# Side-chain changes in a minibinder designed against a DUF2490 protein

The target was a DUF2490 domain-containing protein. Its site lay mainly on β-strands, with a hydrophobic center bordered by polar side chains and loops.

Target sequence: MITTVSLATAQSPQFLPEIDSSVSINPLVCLRFQAKQTREGGDPTQAELGPSVDFYLKPWIRLKSVTAFDLDEAEKRALIFSAGYRILPSADASTVQRLQLVATANFPLQWGLLLSDRSRADNDWTNGEYDWRYRNRISLQKSLAVHSYHPKIYLRAEEFYESKYQKWSTTALYLGATFPIRSHLELSPYYDHQNNTGKKPNQQLNQLGLIANFYFTATKR

The starting design was a 67-residue minibinder with two helices.

Starting sequence: MDAKEALEVITDGFKAVLKNIVKKIKDDSDGDDDITEDDKEELEDLEIFLKLIQIFMEDIQKQMEKE

Computed backbone of the complex, before any changes:
Amino acid sequence: MITTVSLATAQSPQFLPEIDSSVSINPLVCLRFQAKQTREGGDPTQAELGPSVDFYLKPWIRLKSVTAFDLDEAEKRALIFSAGYRILPSADASTVQRLQLVATANFPLQWGLLLSDRSRADNDWTNGEYDWRYRNRISLQKSLAVHSYHPKIYLRAEEFYESKYQKWSTTALYLGATFPIRSHLELSPYYDHQNNTGKKPNQQLNQLGLIANFYFTATKR
Amino acid sequence: MDAKEALEVITDGFKAVLKNIVKKIKDDSDGDDDITEDDKEELEDLEIFLKLIQIFMEDIQKQMEKE
């Protein structure tokens, strides 16, 4: 189709739906499920699905000389360790099995700002072949106040090191917002700009995403 | 296992886990006299989640069959 060729060269934004659900087991442990559509490196439809477990840890070192960081206001969310399993089926490629390990450090700042550093390691098996990927993401989020309504806006930057290319092959910039819609549901639209410099000619991707975030509690005790 | 089977297995497993959680919440509420307004909204949001997951999985399967 002539129009599809023209739109492909103009790089119409890809739409990436995502559903995230978390179930709080107790104040220190949360189970999560993620279902998202991905288009890593391009065109074939790929999904990523699976569970993970989050452990909420307090920092072992208190930074009392840092006035912009208050551990009591961080509430037990200052350091999060996650481990998860994902399966990534694709339309035109072999299914990837992924062991995901994540560490997130949160630094509450003044004026409703939250600075976050997320380190993630993906251990991927595709047809018995192993590859790993390391991702580091810095996030700055601002909590807004419109009377009693508290939406958030955020800006994030992420870098990817991929073992199959033995280099920092991808950078990504995210701009988004989070809108509480119901007591246990938030919607988060975002824009993602990626620069990919793997073995192929360099690619730029423009992606529009929408995340539905659900928050549940397994026990009321 | 191909992509379609993987999607079906994972989706069915997750639905079963969430349905058990819903049943546990409802059973616990019956034993406590009244459920709170927050509990009612949480159950409603869980039902929305299950519907959205079903829609998501159907859409992904359709996209993969086209490609």

Nothing was measured in the laboratory; both the structures and the effect of each change were computed. Each mutant was made from, and compared with, the best design so far, called the current lead.

## The rim and the adjoining strands

M64R replaced a methionine near the end of binder helix 2 that lay against target Thr45, Gln46, Pro89, Ser90 and Ala91. The change was computed to be unfavorable. Arginine kept target Pro89 and hydrogen-bonded to the Ser90 backbone but lost the other contacts, and binder Ile60 and Gln63 lost theirs with target Gln37. A charged side chain probably fitted this niche less well than flexible, nonpolar methionine.

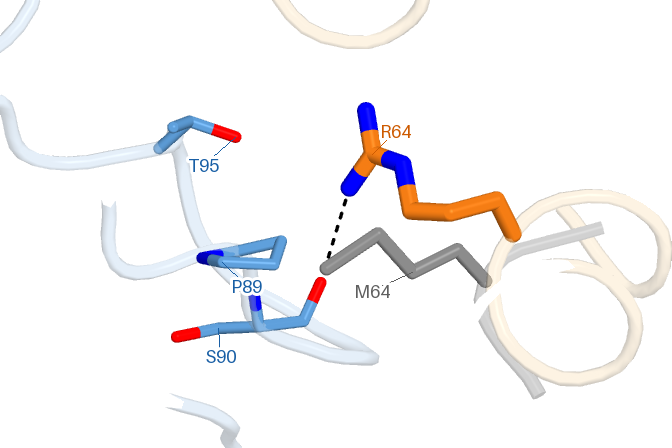
M64R near target Pro89, Ser90 and Thr95, with the old binder overlaid on the new pose, the old side chain gray, the new one orange and target residues blue. Throughout, dashed lines are the polar contacts of just the one model drawn; the text counts only contacts that most of the models share.

E41D shortened a glutamate that hydrogen-bonded to the backbone and side chain of target Ser183. Predicted affinity was essentially unchanged, and the starting design remained the lead. Aspartate kept the side-chain bond, suggesting that the backbone bond added little.

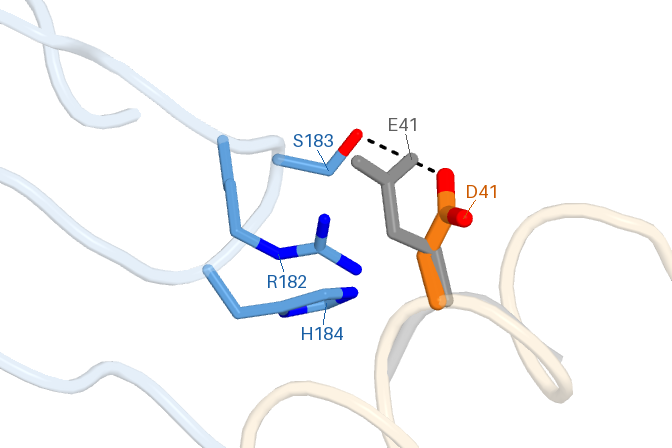
E41D beside target Arg182, Ser183 and His184.

In F14W+I25M+E41D+I60G, the same shortening accompanied changes to binder Phe14, which touched target Phe33; Ile25, which had no stable partner; and Ile60, which met target Gln37 and Ala47. The combination was predicted to diminish binding greatly. The binder shifted, its tryptophan spreading over the strands and its methionine reaching target Ala218, while glycine hardly made contact. Glycine may have loosened helix 2, although its effect was not isolated.

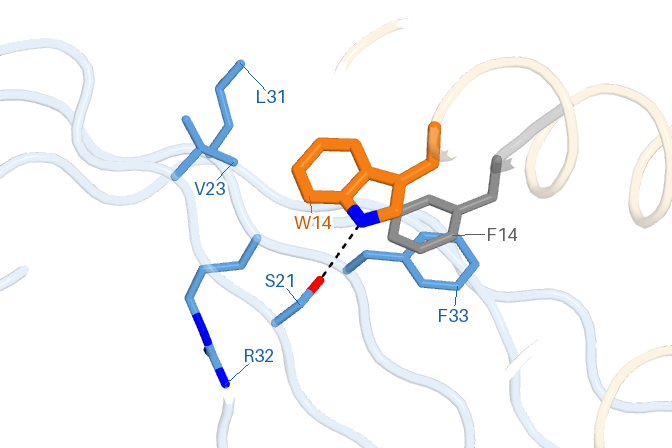
F14W among target Ser21, Val23, Leu31, Arg32 and Phe33.

I21V trimmed a helix 1 side chain that only grazed target Val23. It was computed to be neutral and was not kept. Valine brushed target Val23 and Ala218, so either residue probably contributed little packing.

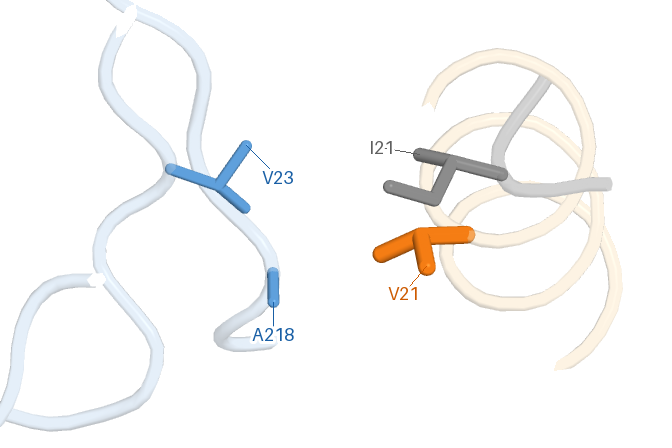
I21V near target Val23 and Ala218.

I48W enlarged a helix 2 residue resting against target Arg182 and Phe214. Predicted affinity stayed about level, and the lead was retained. Tryptophan kept only Phe214 of these partners, so its extra surface apparently found little use.

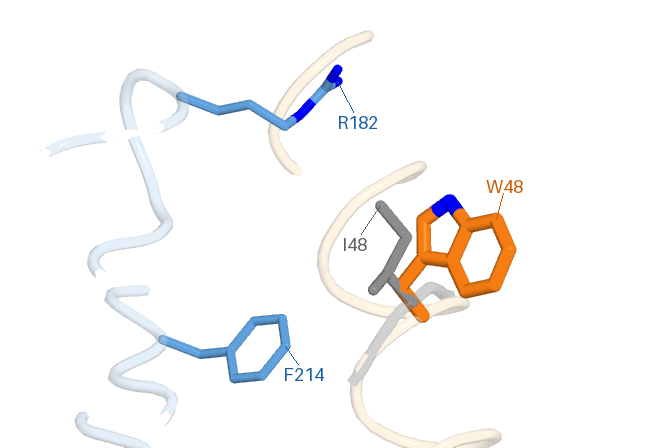
I48W with target Arg182 and Phe214.

E41Q+E42K+F49I+Q63E spanned helix 2. Binder Glu41 had contacted target Ser183; Glu42, target His184, Phe216 and Thr217; Phe49, target Ile19, Ser21 and Phe214; and Gln63, target Gln37, Arg39 and Thr45. Predicted affinity was far lower. The binder moved, losing the hydrogen bonds at positions 41, 42 and 63 and the salt bridge from its Glu44 to target Arg182. Reduced negative charge near that arginine was one plausible cause.

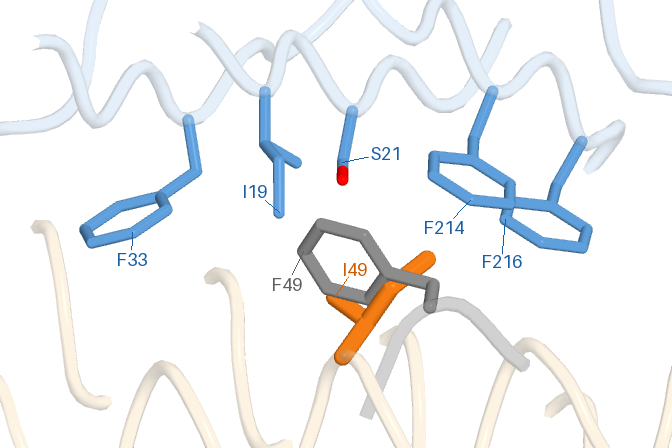
F49I among target Ile19, Ser21, Phe33, Phe214 and Phe216.

## The hydrophobic center and the basic edge

F14W alone enlarged the helix 1 ring that rested on target Phe33. It was predicted to boost binding, and this mutant became the current lead. Tryptophan kept that contact, extended over target Ser21, Ser22, Val23, Leu31 and Arg32, and hydrogen-bonded to Ser21. The indole probably suited this mixed patch by offering both a broad nonpolar face and an NH donor. The earlier loss with F14W therefore appeared to stem from the accompanying changes.

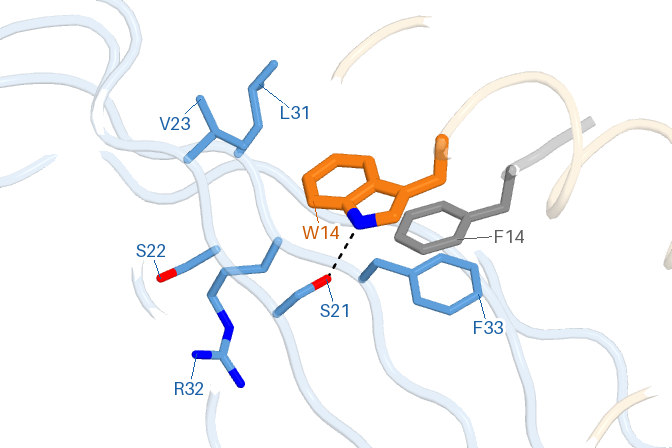
F14W with target Ser21, Ser22, Val23, Leu31, Arg32 and Phe33.

E42W+E44A+F49Y+F56V altered two acids and two rings. Binder Glu42 and Glu44 had formed salt bridges with target Arg221 and Arg182, respectively. Binder Phe49 had covered target Ile19, Ser21, Phe33 and Phe214, and binder Phe56 had lain across target Ile19, Ala35, Lys36 and Gln37. The set was computed to be unfavorable. Tyrosine added a hydrogen bond to target Ser21, but both salt bridges disappeared and valine reached only target Ile19. Together, these losses presumably outweighed the gain.

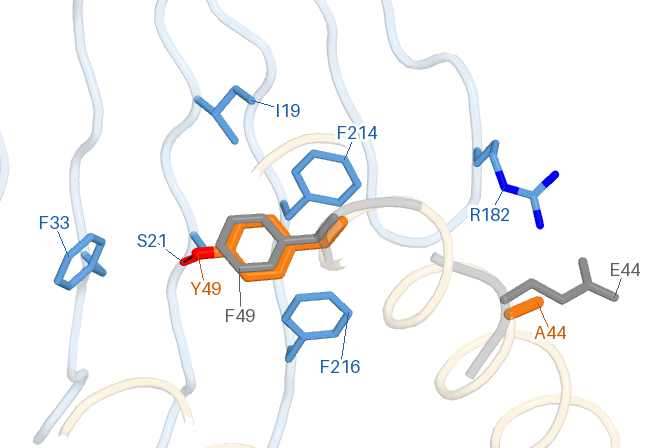
F49Y and E44A with target Ile19, Ser21, Phe33, Arg182, Phe214 and Phe216.

L7E+K24Q+E42N+D45N replaced binder Leu7, which sat on target Leu49 and Ile87; Lys24, which skirted the target's C-terminal tail; and Glu42 and Asp45, which paired with target Arg221 and Arg182. Predicted affinity was much lower. The binder could not be placed reliably, so no new contacts could be assigned. Putting a charge against hydrophobic residues and removing two salt bridges were both possible causes.

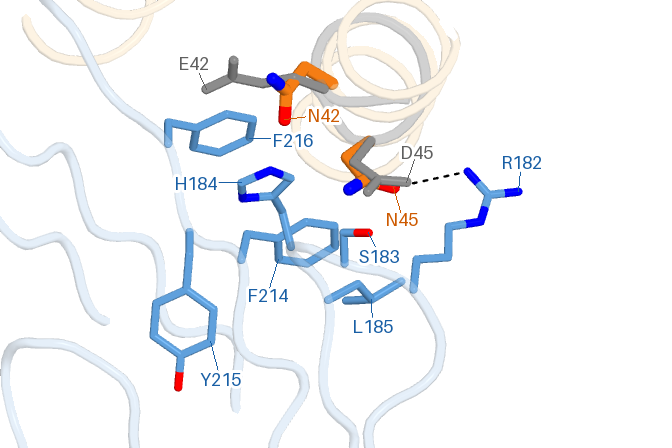
D45N and E42N near target Arg182, His184, Phe214 and Phe216.

In I21Q+G31R+E41D+I60A, binder Ile21 had touched target Val23; Gly31 had no regular partner; Glu41 had bonded to target Ser183; and Ile60 had met target Gln37 and Ala47. The mutant was computed to be favorable, and all four changes passed into the current lead. Glutamine hydrogen-bonded to the backbone of target Thr217, arginine stayed clear of the target, and aspartate and alanine made only glancing contacts. Binder Asp45 also settled against target Phe214 and Phe216. The new bond or a small reseating may have helped, but no single change could be credited. Unlike the glycine tried at position 60, alanine favors helices, which may explain why it was tolerated.

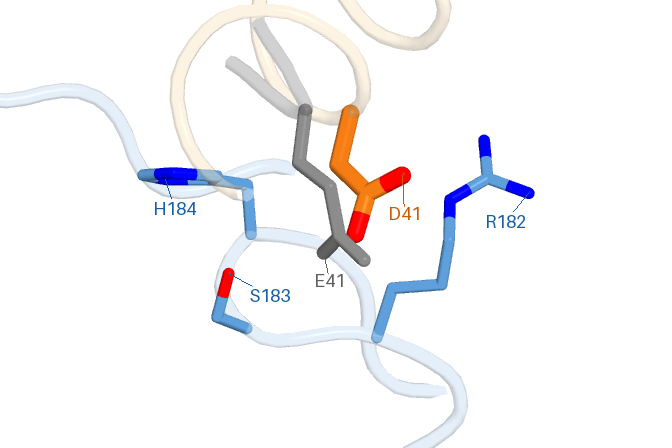
E41D alongside target Arg182, Ser183 and His184.

W14Y exchanged the tryptophan that spanned the target strands carrying Ser21 and Phe33. Predicted affinity hardly moved, and tryptophan was kept. Tyrosine gave up target Ser22 and Val23 but still hydrogen-bonded to Ser21, suggesting that a ring with a polar group mattered more than full coverage.

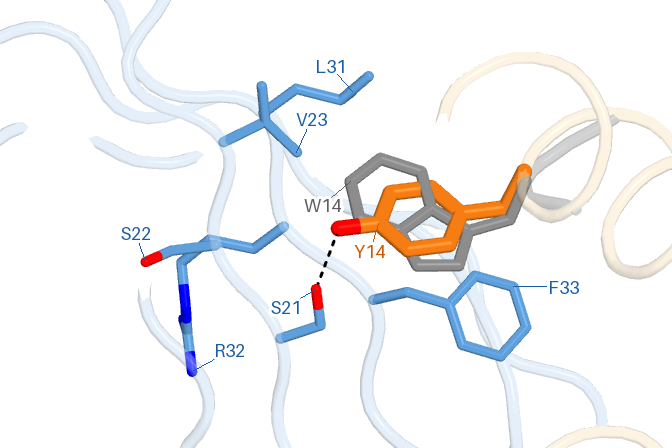
W14Y with target Ser21, Ser22, Val23, Leu31, Arg32 and Phe33.

## The binder's C-terminus

E67Q neutralized the terminal side chain, which touched target Ser94 and hydrogen-bonded to Thr95. The computed effect was negligible, and the change was not adopted. Glutamine kept these contacts and added bonds to the backbone of target Ser90 and Ala93. Such bonds probably gained little at an exposed chain end, where water competes for them.

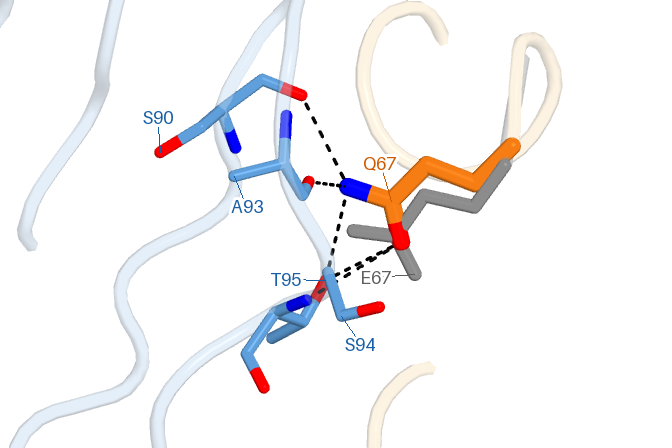
E67Q beside target Ser90, Ala93, Ser94 and Thr95.

E42R+M57L+Q63K+E67I changed binder Glu42, which lay on target His184 and Phe216; Met57, which grazed target Leu49; Gln63, which engaged target Pro44 and Gln46; and Glu67, which bonded to target Thr95. It was predicted to diminish binding sharply. Arginine kept only target His184, leucine remained marginal, and positions 63 and 67 lost their hydrogen bonds. As with E42K, a positive charge near the target's basic edge may have contributed, though both mutants also replaced binder Gln63.

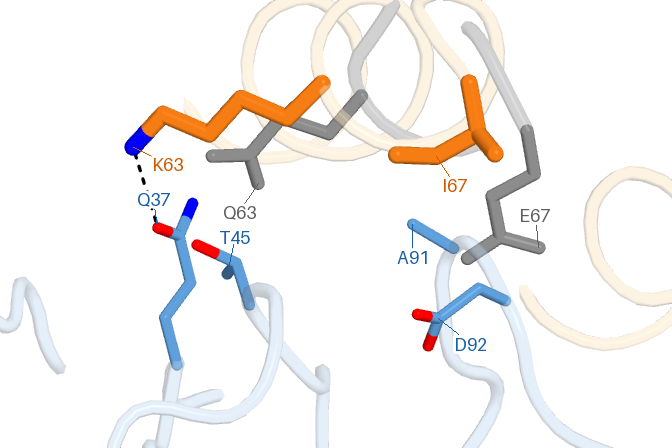
Q63K and E67I near target Gln37, Thr45, Ala91 and Asp92, with the old binder overlaid on the new pose.

## The aromatic side chains over the strands

D41Y+E42M+F49L+F56V replaced the binder's loosely engaged Asp41 and its Glu42, beside target His184 and Phe216. It also removed the rings of binder Phe49, over target Ile19 to Ser21 and Phe214, and binder Phe56, over target Pro17 to Ile19 and Ala35 to Gln37. Predicted affinity was about the same, and the current lead stood. Tyrosine met target Arg182, methionine preserved the glutamate's contacts, leucine lay on target Phe214 and Phe216, and valine scarcely reached the surface. The contacts did not explain why losing so much packing was tolerated.

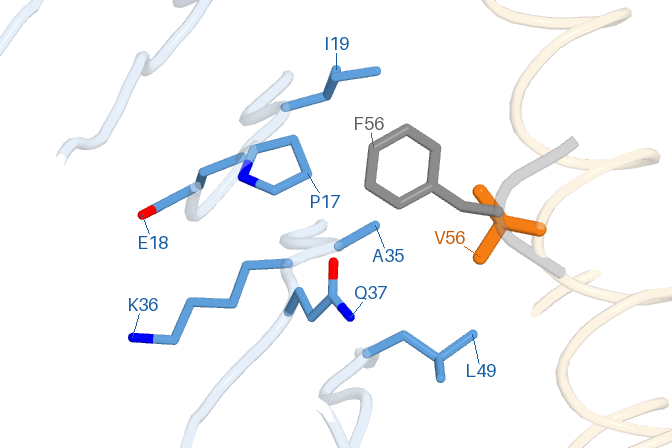
F56V with target Pro17, Glu18, Ile19, Ala35, Lys36, Gln37 and Leu49.

In A6V+W14V+L52M+F56Y, binder Ala6 had brushed target Tyr85 and Ile87, binder Leu52 had touched target Ile19, and binder Trp14 and Phe56 had each bridged two strands. The combination was computed to be strongly unfavorable. Binder Val6 rested on target Tyr85, methionine added target Phe214, and tyrosine kept most of the old ring's contacts while bonding to the backbone of target Pro17. Binder Val14, however, reached only target Phe33. Loss of the indole was the likeliest cause, although it was not tested alone.

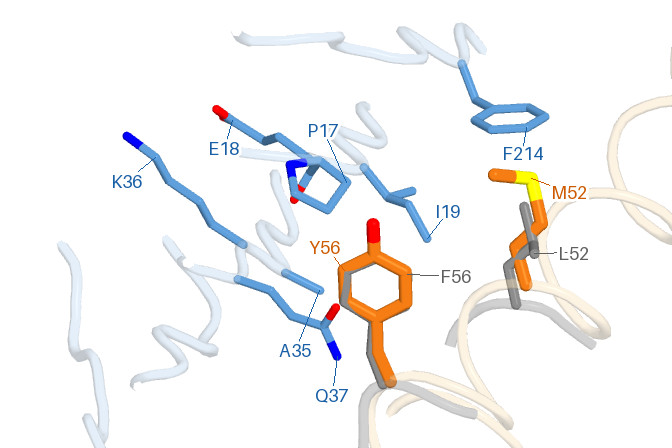
F56Y and L52M near target Pro17, Ile19, Ala35, Lys36, Gln37 and Phe214.

## The interface as a whole

The best design was F14W+I21Q+G31R+E41D+I60A. Its predicted affinity was far higher than that of the starting design, and its interface was modelled with confidence.

Final sequence: MDAKEALEVITDGWKAVLKNQVKKIKDDSDRDDDITEDDKDELEDLEIFLKLIQIFMEDAQKQMEKE

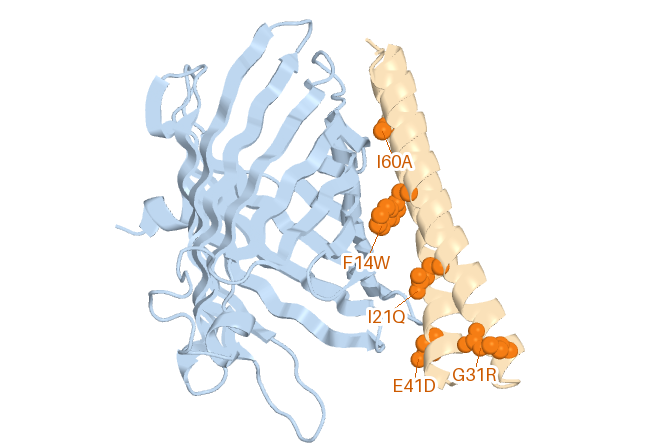
The final complex, with the target pale blue, the binder pale orange and side chains that differ from the start as orange spheres.

The predictions most clearly favored a hydrogen-bonding aromatic, tryptophan or tyrosine, at binder position 14, over target Ser21 and Phe33. Nonpolar residues at binder positions 7, 10, 18, 46, 48, 49, 52, 53 and 56 covered the surrounding strands, though rings at 49 and 56 were not always required. At the edge, the favored design paired binder Glu44 and Asp45 with target Arg182, and tolerated glutamate or methionine at position 42. It also carried Gln21 and Ala60, which were adopted only as part of a group, and Met64 against target Pro89.

Extra bulk at binder position 48 and extra hydrogen bonds at 67 brought no predicted benefit. The predictions disfavored arginine at 64 and, on the weaker evidence of combined changes, a small residue at 14, glycine at 60, a positive charge at 42, a charge at 7 or 63, and removal of the acids facing target Arg182.